# A nanobody against a tetratricopeptide repeat protein

The starting design is a 124-residue nanobody that the calculation cannot place reliably on its target, a tetratrico peptide repeat group 5 domain-containing protein from Thermoprotei. All structures and binding effects described here are predictions, not measurements.

Target sequence: MDIEKLIEEGYRRPDHELEDYFRKLYEEFNDDPRIVYEYANVLDYLGKEREAIPLYREALRKGVSGKRHDMCLVQLASSLRLVGDFRESYEILSNLFHGTKEPSSLLFLSLTLVSLNKMDEAFCLMFRYILGKNEGFLEDYRRALTQYIDEICKNQGNI

Starting nanobody: QVQLVESGGGLVQAGGSLKVSCAASGRIKSLSALAWFRQAPGKEREFVSGIAWDGSTEYADSVKGRFTISRDNTKNTVSLQMDSLKPEDTAVYYCAASKRFDVSLSDEESYHYWGQGTQVTVSS

The predicted pose of the binder on its target:
Amino acid sequence: MDIEKLIEEGYRRPDHELEDYFRKLYEEFNDDPRIVYEYANVLDYLGKEREAIPLYREALRKGVSGKRHDMCLVQLASSLRLVGDFRESYEILSNLFHGTKEPSSLLFLSLTLVSLNKMDEAFCLMFRYILGKNEGFLEDYRRALTQYIDEICKNQGNI
Amino acid sequence: QVQLVESGGGLVQAGGSLKVSCAASGRIKSLSALAWFRQAPGKEREFVSGIAWDGSTEYADSVKGRFTISRDNTKNTVSLQMDSLKPEDTAVYYCAASKRFDVSLSDEESYHYWGQGTQVTVSS
């Protein structure tokens, strides 16, 4: 039985068949964290974030790995923010961003900071990240903008 | 249902530049993979460029250094900037989107939604 083939076959179905197909896979193969994660992803895709959250946690507990692991953390944190669990969302994204510097974790961390009413932290985080990019339009202004941001954000340097 | 609509095709002289764009209507998560494929007359459809959920990009060898893919998640669009165009770049350009993460960007079977295509013609 090729689990990856079963997953791909599921994603080729029309959107209205996705939930039933992956629920049946989960009922049969939930020992495989890939199936648990993909079922959570389908529920999330269909707008059922509250239902996806426990399945994301199950996939992590069962040792989902590789790109699925990092995606599972980002998607769990995004779903947690949407259902109002801002502190857990922040903790997951902060650990992921500081560990990997993965760009999507920064975007979701910024959204979570806004939800925590910490817009100045979100602004400073995003702006410092942009200033660290190797972009041509920054070459002429990077030194000056860094100085301005260091002044504006002197109390917001670390997340 | 997601619908993908390409625009920006046309006729251009060899050595010139052109930008094609693809707008998505309907629900696409910002984490979906997006790509451009092309099909020249009498040839099979081939991968041109893709962009993953993490912003990483992949290019066919024939377009590396000349084409640049980008996405704008606020406008739900993906674009392909094509520079230094050659007559062999003449094709119908299709945009494609995946419902799934962790897929091969260059594999046509990774994508579940397809546009109708836009014609790009490069004259000698």
């Amino acid at each position: 039985m090729d689990i990856e083939k079963l997953i791909e076959e599921g994603y080729r179905r029309p959107d209205h068949e996705l939930e039933d197909y992956f629920r049946k896979l989960y009922e049969e193969f939930n020992d495989d964290p890939r199936i648990v994660y993909e079922y959570a992803n389908v529920l999330d895709y269909l707008g059922k974030e509250r239902e996806a959250i426990p399945l994301y946690r199950e996939a992590l507990r069962k040792g989902v790995s590789g790109k699925r692991h990092d995606m599972c953390l980002v998607q769990l944190a995004s779903s947690l923010r949407l259902v109002g669990d801002f502190r857990e969302s922040y903790e997951i994204l902060s650990n992921l961003f500081h560990g990997t510097k993965e760009p999507s974790s920064l975007l979701f961390l910024s959204l979570t900071l806004v939800s925590l009413n910490k817009m100045d932290e979100a602004f400073c985080l995003m702006f410092r990240y942009i200033l660290g990019k190797n972009e041509g339009f920054l070459e002429d202004y990077r030194r000056a903008l860094t100085q301005y941001i260091d002044e504006i954000c002197k109390n917001q340097g670390n997340i | 249902q997601v619908q993908l609509v390409e625009s920006g095709g046309g006729l251009v002289q060899a050595g010139g530049s052109l930008k094609v764009s693809c707008a998505a209507s309907g629900r696409i998560k910002s984490l979906s993979a997006l790509a451009w494929f092309r099909q020249a007359p009498g040839k099979e459809r081939e991968f041109v460029s893709g962009i993953a959920w993490d912003g990483s990009t992949e290019y066919a060898d024939s377009v590396k250094g000349r084409f640049t893919i980008s996405r704008d998640n606020t406008k739900n669009t993906v674009s392909l900037q094509m520079d230094s165009l050659k007559p062999e770049d003449t094709a119908v350009y299709y945009c494609a989107a995946s419902k799934r993460f962790d897929v091969s960007l260059s594999d046509e079977e990774s994508y579940h939604y397809w546009g109708q295509g836009t014609q790009v013609t490069v004259s000698s």

Numbering runs sequentially along each chain, without an antibody scheme. Every replacement is made in one of the nanobody's binding loops (CDR1, CDR2 or CDR3). Each design is built on, and compared with, the best so far, called the baseline.

## 1. Arg27Ser + Phe101Leu

This design removes a positive charge from CDR1 and an aromatic ring from CDR3. Neither original residue has dependable contacts, since the baseline's placement is uncertain. Predicted binding is weaker, and the pair is dropped. The variant also lacks a reliable pose, and neither replacement can be singled out.

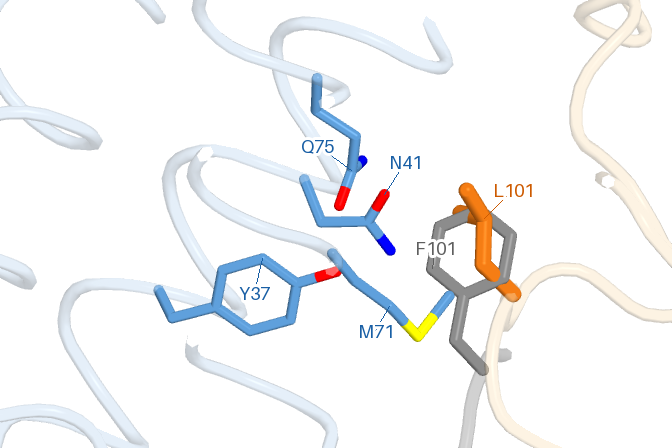
Phe101Leu, with the old side chain in gray, the new one in orange, and target Tyr37, Asn41, Met71 and Gln75 in blue. Here and below, any dashes link polar atoms that lie close in one sampled model; the text counts only contacts that most of the models share.

## 2. Leu31Pro

Leu31 in CDR1, with no assignable partner, becomes proline, which restricts the backbone. Predicted binding is about the same, so leucine stays. Pro31 makes no persistent contact with the target.

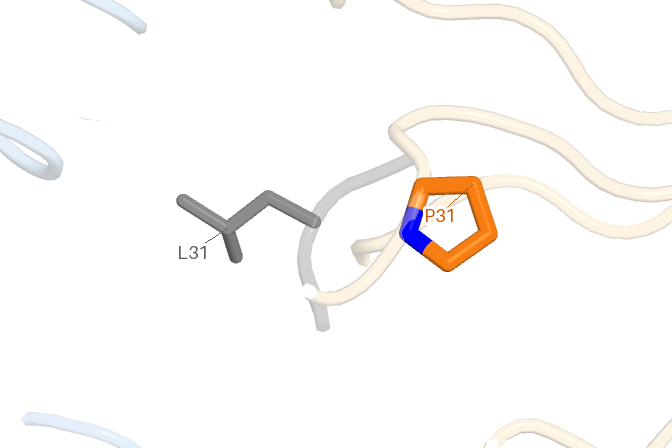
Leu31Pro, with the old binder overlaid on the new pose and no target residue near enough to draw.

## 3. Asp54Phe

In CDR2, a hydrophobic ring replaces the small, acidic Asp54, whose contacts are unknown. The calculation has no real preference, and the baseline stands. The nanobody's placement remains too uncertain to say whether the ring finds a partner.

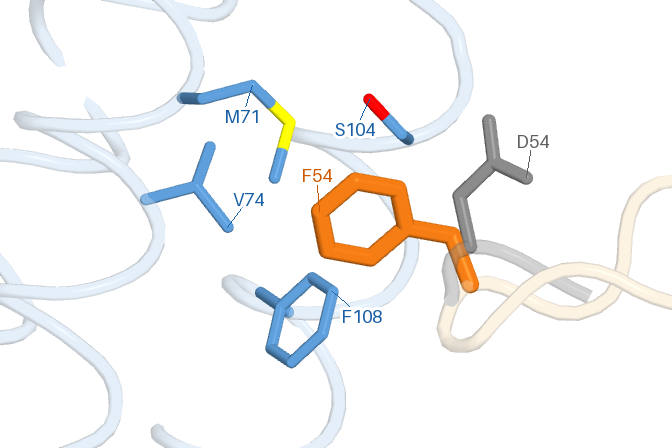
Asp54Phe, with the old binder overlaid on the new pose, beside target Met71, Val74, Ser104 and Phe108.

## 4. His112Val

His112 in CDR3, also without established contacts, becomes a smaller, nonpolar valine. The calculation disfavors this replacement, and histidine is retained. With neither version docked convincingly, contacts cannot explain the loss.

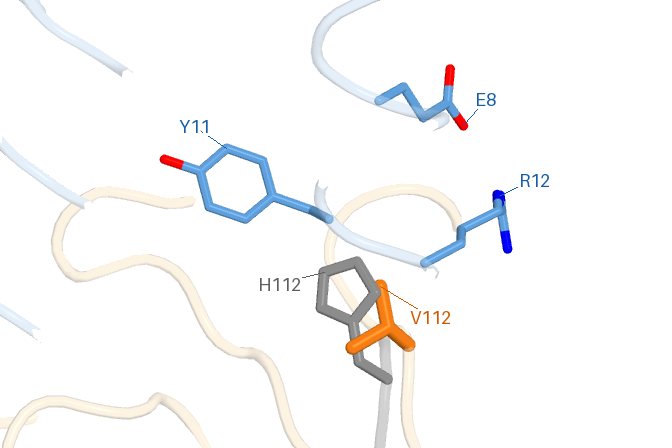
His112Val with target Glu8, Tyr11 and Arg12.

## 5. Asp102Tyr + His112Asp

These replacements move a negative charge along CDR3 and add a tyrosine, at positions with no defined partners. The result is weaker predicted binding, so neither is kept. No trustworthy pose emerges, and the two effects cannot be separated.

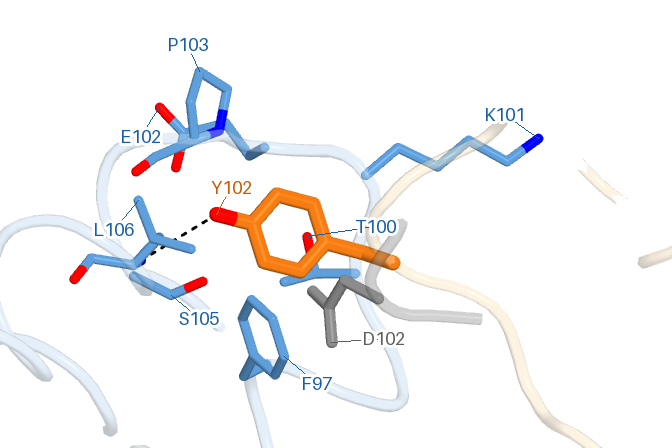
Asp102Tyr, with the old binder overlaid on the new pose, near target Phe97, Thr100, Lys101 and Glu102.

## 6. Arg100Lys

Arg100 in CDR3, whose partners are unresolved, trades its guanidinium group for an amine while staying positive. Predicted binding hardly changes, and arginine remains. Because both poses are uncertain, this says little about whether lysine could stand in for arginine in a formed interface.

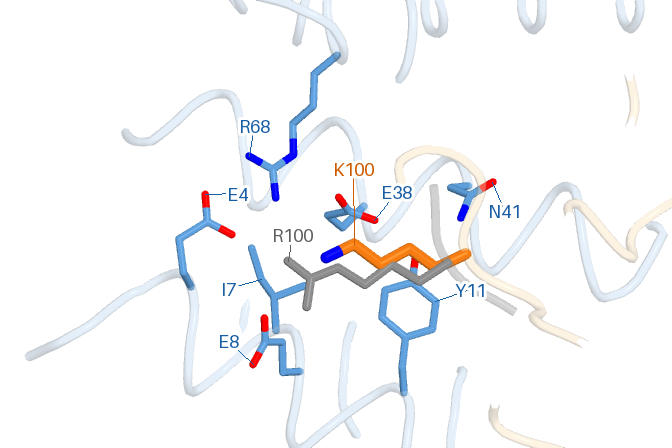
Arg100Lys with target residues including Glu4, Glu8, Tyr11 and Glu38.

## 7. Tyr113Ile

At the end of CDR3, Tyr113, with no reliable contacts, gives way to a branched, aliphatic isoleucine. Predicted binding is much stronger, and this design becomes the baseline.

The nanobody now has a pose that can be interpreted, yet Ile113 only grazes target Tyr45. So slight a contact does not explain so large a gain. The replacement may act indirectly, changing how CDR3 settles in this particular sequence.

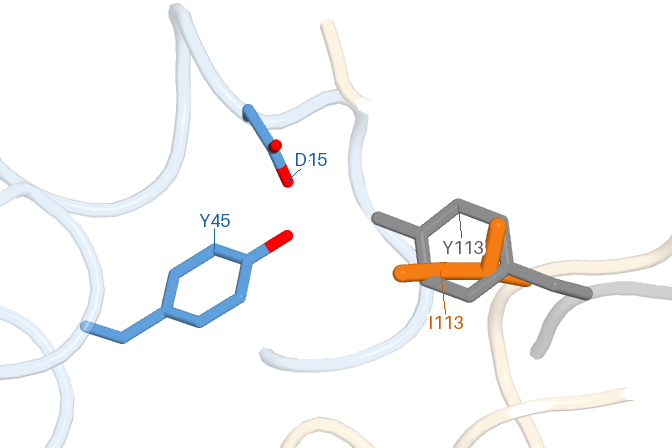
Tyr113Ile with target Asp15 and Tyr45.

## 8. Arg100Trp

A bulky, neutral tryptophan replaces Arg100. In the baseline, this CDR3 arginine forms salt bridges with target Glu4, Glu8 and Glu38 and rests against target Tyr11, although the target's positive Arg68 is close by.

The design is strongly disfavored by the calculation and is discarded. It no longer docks reliably. Tryptophan offers packing surface but cannot balance a cluster of glutamates, so lost charge pairing is a likely cause, perhaps compounded by the ring's shape.

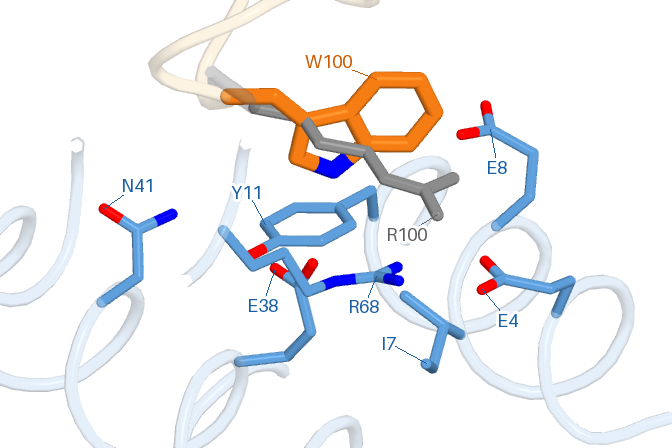
Arg100Trp overlaid on the baseline pose, with target Glu4, Glu8, Tyr11, Glu38 and Arg68.

## 9. Leu31Tyr + Phe101Gly

Leu31 in CDR1, which just brushes target Tyr45, becomes aromatic. Phe101 in CDR3, which lies against target Met71 and Gln75, loses its side chain.

Predicted binding is far weaker, and the baseline is unchanged. The pose becomes uncertain again. Glycine plausibly removes useful packing and loosens CDR3, but the larger residue at position 31 could also be responsible.

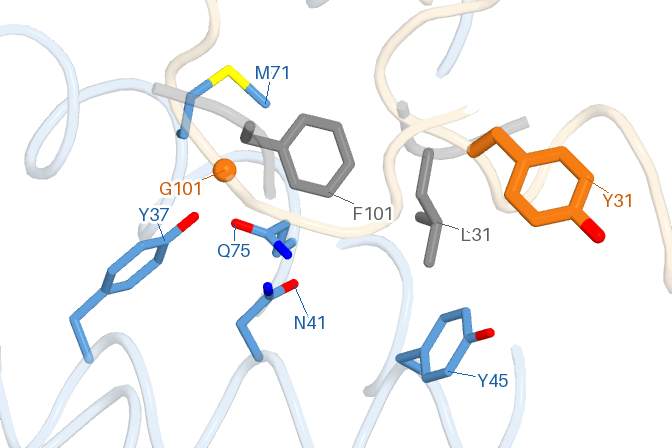
Leu31Tyr + Phe101Gly overlaid on the baseline pose, with target Tyr45, Met71 and Gln75 among the residues drawn.

## 10. Ser32Pro

Ser32 in CDR1 has no lasting contact with the target and is replaced by proline. The calculation favors the change, which is carried into the new baseline.

Pro32 packs against target Tyr45, a sensible pairing because proline rings sit well on aromatic faces. Elsewhere, binder Trp53 gains packing with target Gln75, and binder Phe101 with target Asp44 and Tyr45. In exchange, binder Gln1 leaves target Asp15, binder Arg27 loses its salt bridge to target Glu49, and binder Lys99 loses its hydrogen bond to the backbone of target Tyr11. Better packing, possibly helped by a stiffer CDR1, appears to outweigh these losses.

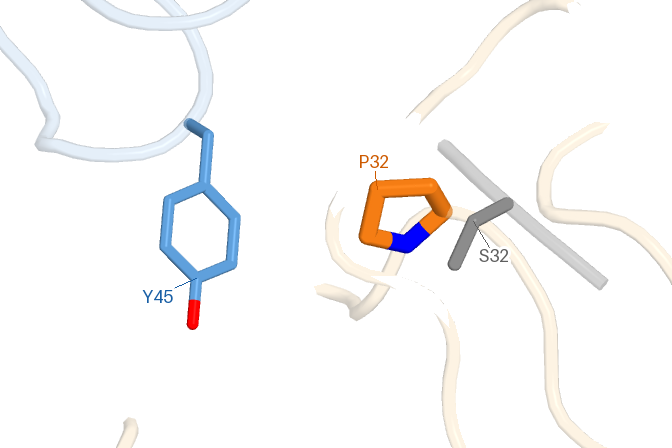
Ser32Pro with target Tyr45.

## 11. Pro32Ala

Alanine replaces the CDR1 proline that rests on target Tyr45. Predicted binding weakens, so proline is kept.

Ala32 holds no steady contact, and the packing recently gained by binder Trp53 and Phe101 disappears. Binder Gln1 and Arg27 recover their earlier partners, and the backbone of binder Val2 hydrogen-bonds to target Asp15, but these do not compensate. Since serine and alanine both fall short, the benefit probably depends on proline's ring and not simply on removing a hydroxyl.

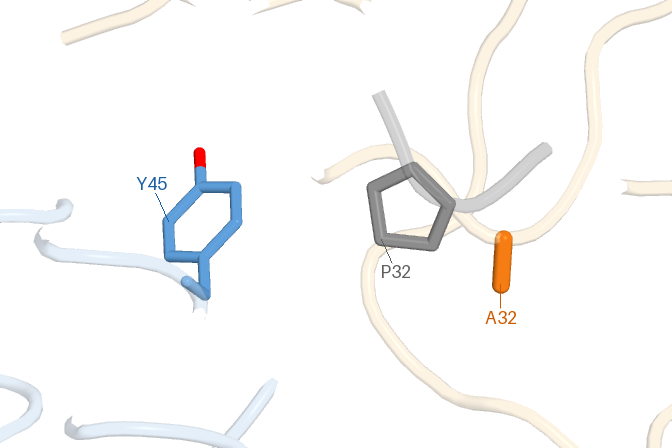
Pro32Ala with target Tyr45.

## 12. Lys29Phe

Lys29 in CDR1 forms salt bridges with target Asp44 and Glu49, and here becomes phenylalanine. Predicted binding is essentially unchanged, and the replacement is not adopted.

Phe29 finds no stable partner, while binder Glu109 gains a salt bridge and a backbone hydrogen bond with target Arg12. That gain may offset the loss, or the lysine's salt bridges may contribute little overall.

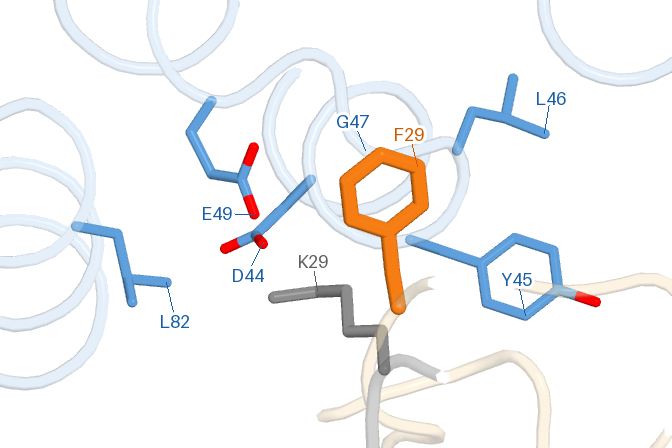
Lys29Phe with target residues including Asp44, Tyr45 and Glu49.

## 13. Lys29Arg + Ala52Ser

The same lysine, paired with target Asp44 and Glu49, becomes arginine, while Ala52 in CDR2, which has no regular target contact, gains a hydroxyl. The calculation rates this about level with the baseline, which stays.

Arg29 keeps the bridge to target Glu49 and packs against target Gly47, but lacks the bridge to Asp44. Ser52 remains unengaged, and binder Glu109 again pairs with target Arg12. These exchanges seem to be of similar value.

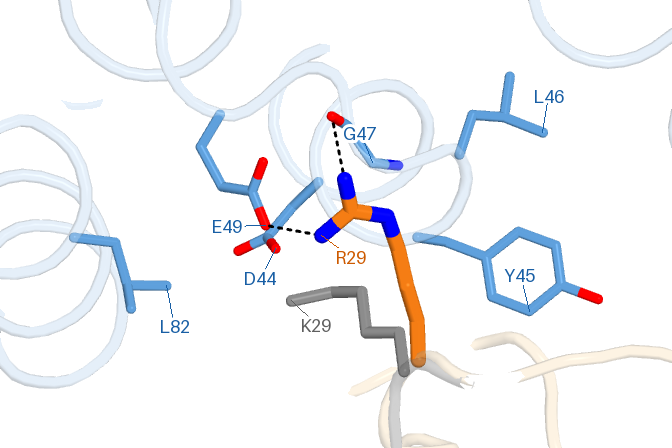
Lys29Arg with target residues including Asp44, Gly47 and Glu49.

## 14. Phe101Tyr + Ile113Tyr

In CDR3, Phe101, now packed against target Asn41, Asp44, Tyr45 and Gln75, gains a hydroxyl. Ile113, in glancing contact with target Tyr45, reverts to tyrosine. Predicted binding is stronger, and both replacements enter the baseline.

Tyr101 keeps the same packing partners, and Tyr113 hydrogen-bonds to target Asp15. Binder Lys99 regains its bond to the backbone of target Tyr11 and packs against target Leu18, while binder Asp102 meets target Met71. Tyrosine may suit the polar surroundings of position 101, and at 113 it supplies a hydrogen bond that isoleucine's side chain cannot, but neither replacement can be credited alone.

Removing Tyr113 helps greatly in design 7, yet it returns here in a favored design. Its value may depend on the residues now at positions 32 and 101.

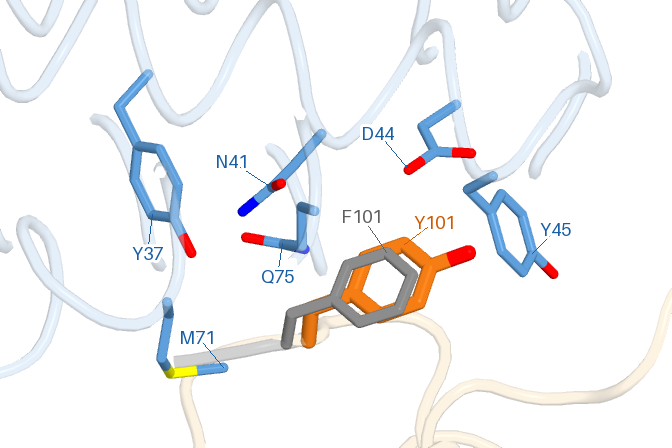
Phe101Tyr with target Tyr37, Asn41, Asp44, Tyr45, Met71 and Gln75.

## 15. Lys99Phe

Phenylalanine replaces Lys99 in CDR3. The lysine forms a salt bridge with target Asp15, hydrogen-bonds to the target backbone at Tyr11 and Arg13, and packs against target Tyr11, Leu18 and Tyr45.

The calculation strongly disfavors the replacement, and lysine stays. No dependable pose remains. This site probably needs both parts of lysine: a slender hydrocarbon stem for packing and a charged tip for the surrounding oxygens.

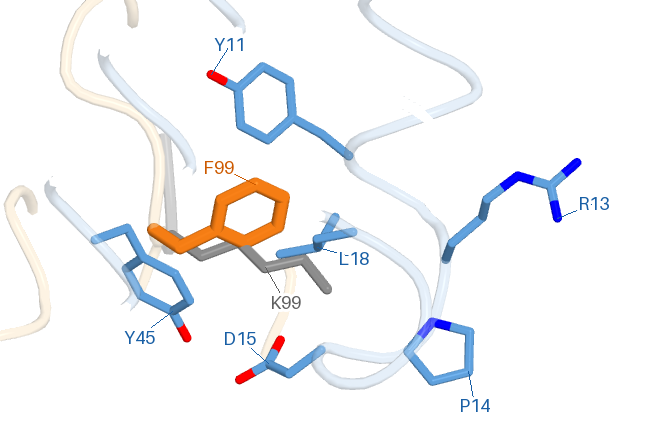
Lys99Phe overlaid on the baseline pose, with target Tyr11, Arg13, Asp15, Leu18 and Tyr45.

## 16. Arg100Tyr

Arg100 becomes tyrosine. In this baseline the arginine lies against target Tyr11 and pairs with target Glu38, still near target Arg68.

Predicted binding is much weaker, and the replacement is rejected. As with tryptophan, the nanobody loses its defined placement. Both results suggest that a neutral aromatic ring cannot do the work of a long, positive side chain here.

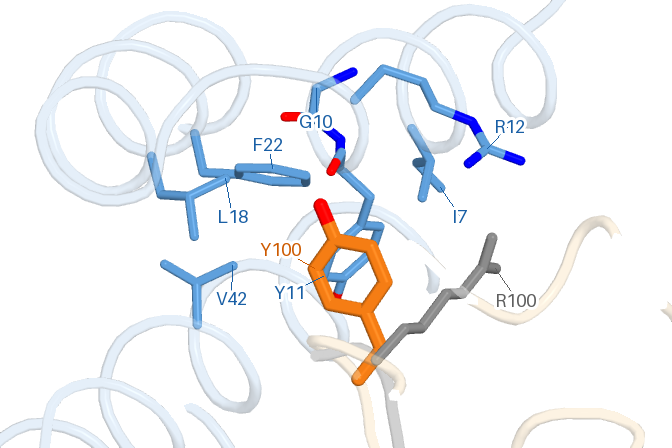
Arg100Tyr overlaid on the baseline pose, with target residues including Ile7, Tyr11, Leu18 and Phe22.

## The final design and what the target wants

Design 14 is the best overall. It differs from the start only by Ser32Pro + Phe101Tyr, yet has far stronger predicted binding and a confidently modelled interface.

Final nanobody: QVQLVESGGGLVQAGGSLKVSCAASGRIKSLPALAWFRQAPGKEREFVSGIAWDGSTEYADSVKGRFTISRDNTKNTVSLQMDSLKPEDTAVYYCAASKRYDVSLSDEESYHYWGQGTQVTVSS

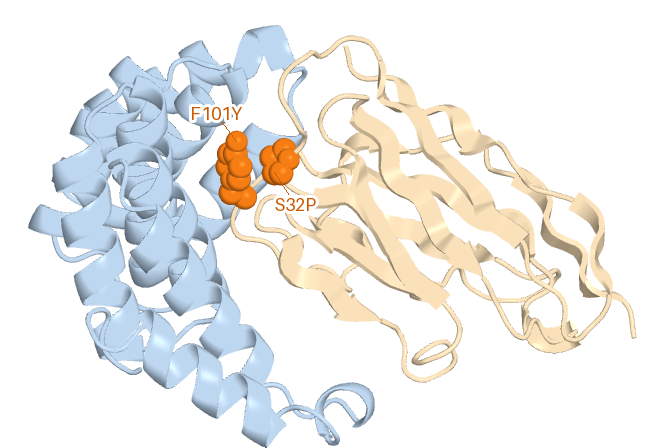
The final complex, with the target in pale blue, the binder in pale orange and the side chains that differ from the start as orange spheres.

On this mostly helical site, the predictions favor a CDR3 that combines positive charge with packing: Lys99 reaching target Asp15 and the nearby backbone, Arg100 pairing with target Glu38, and an aromatic ring at 101 against target Asn41, Asp44, Tyr45 and Gln75. In CDR1 they favor proline at 32, resting on target Tyr45. Alongside Pro32 and Tyr101, they accommodate a tyrosine at 113 that bonds to target Asp15.

The modelled interface also includes binder Trp53 against target Val74, Gln75, Ser78 and Phe108, and salt bridges from binder Asp102 and Glu109 to target Arg68 and Arg12, respectively. No design isolates their contributions. Binder position 29 appears tolerant despite its salt bridges.

The predictions argue against aromatic replacements at binder positions 99 and 100, against serine or alanine at 32, and against combining glycine at 101 with tyrosine at 31.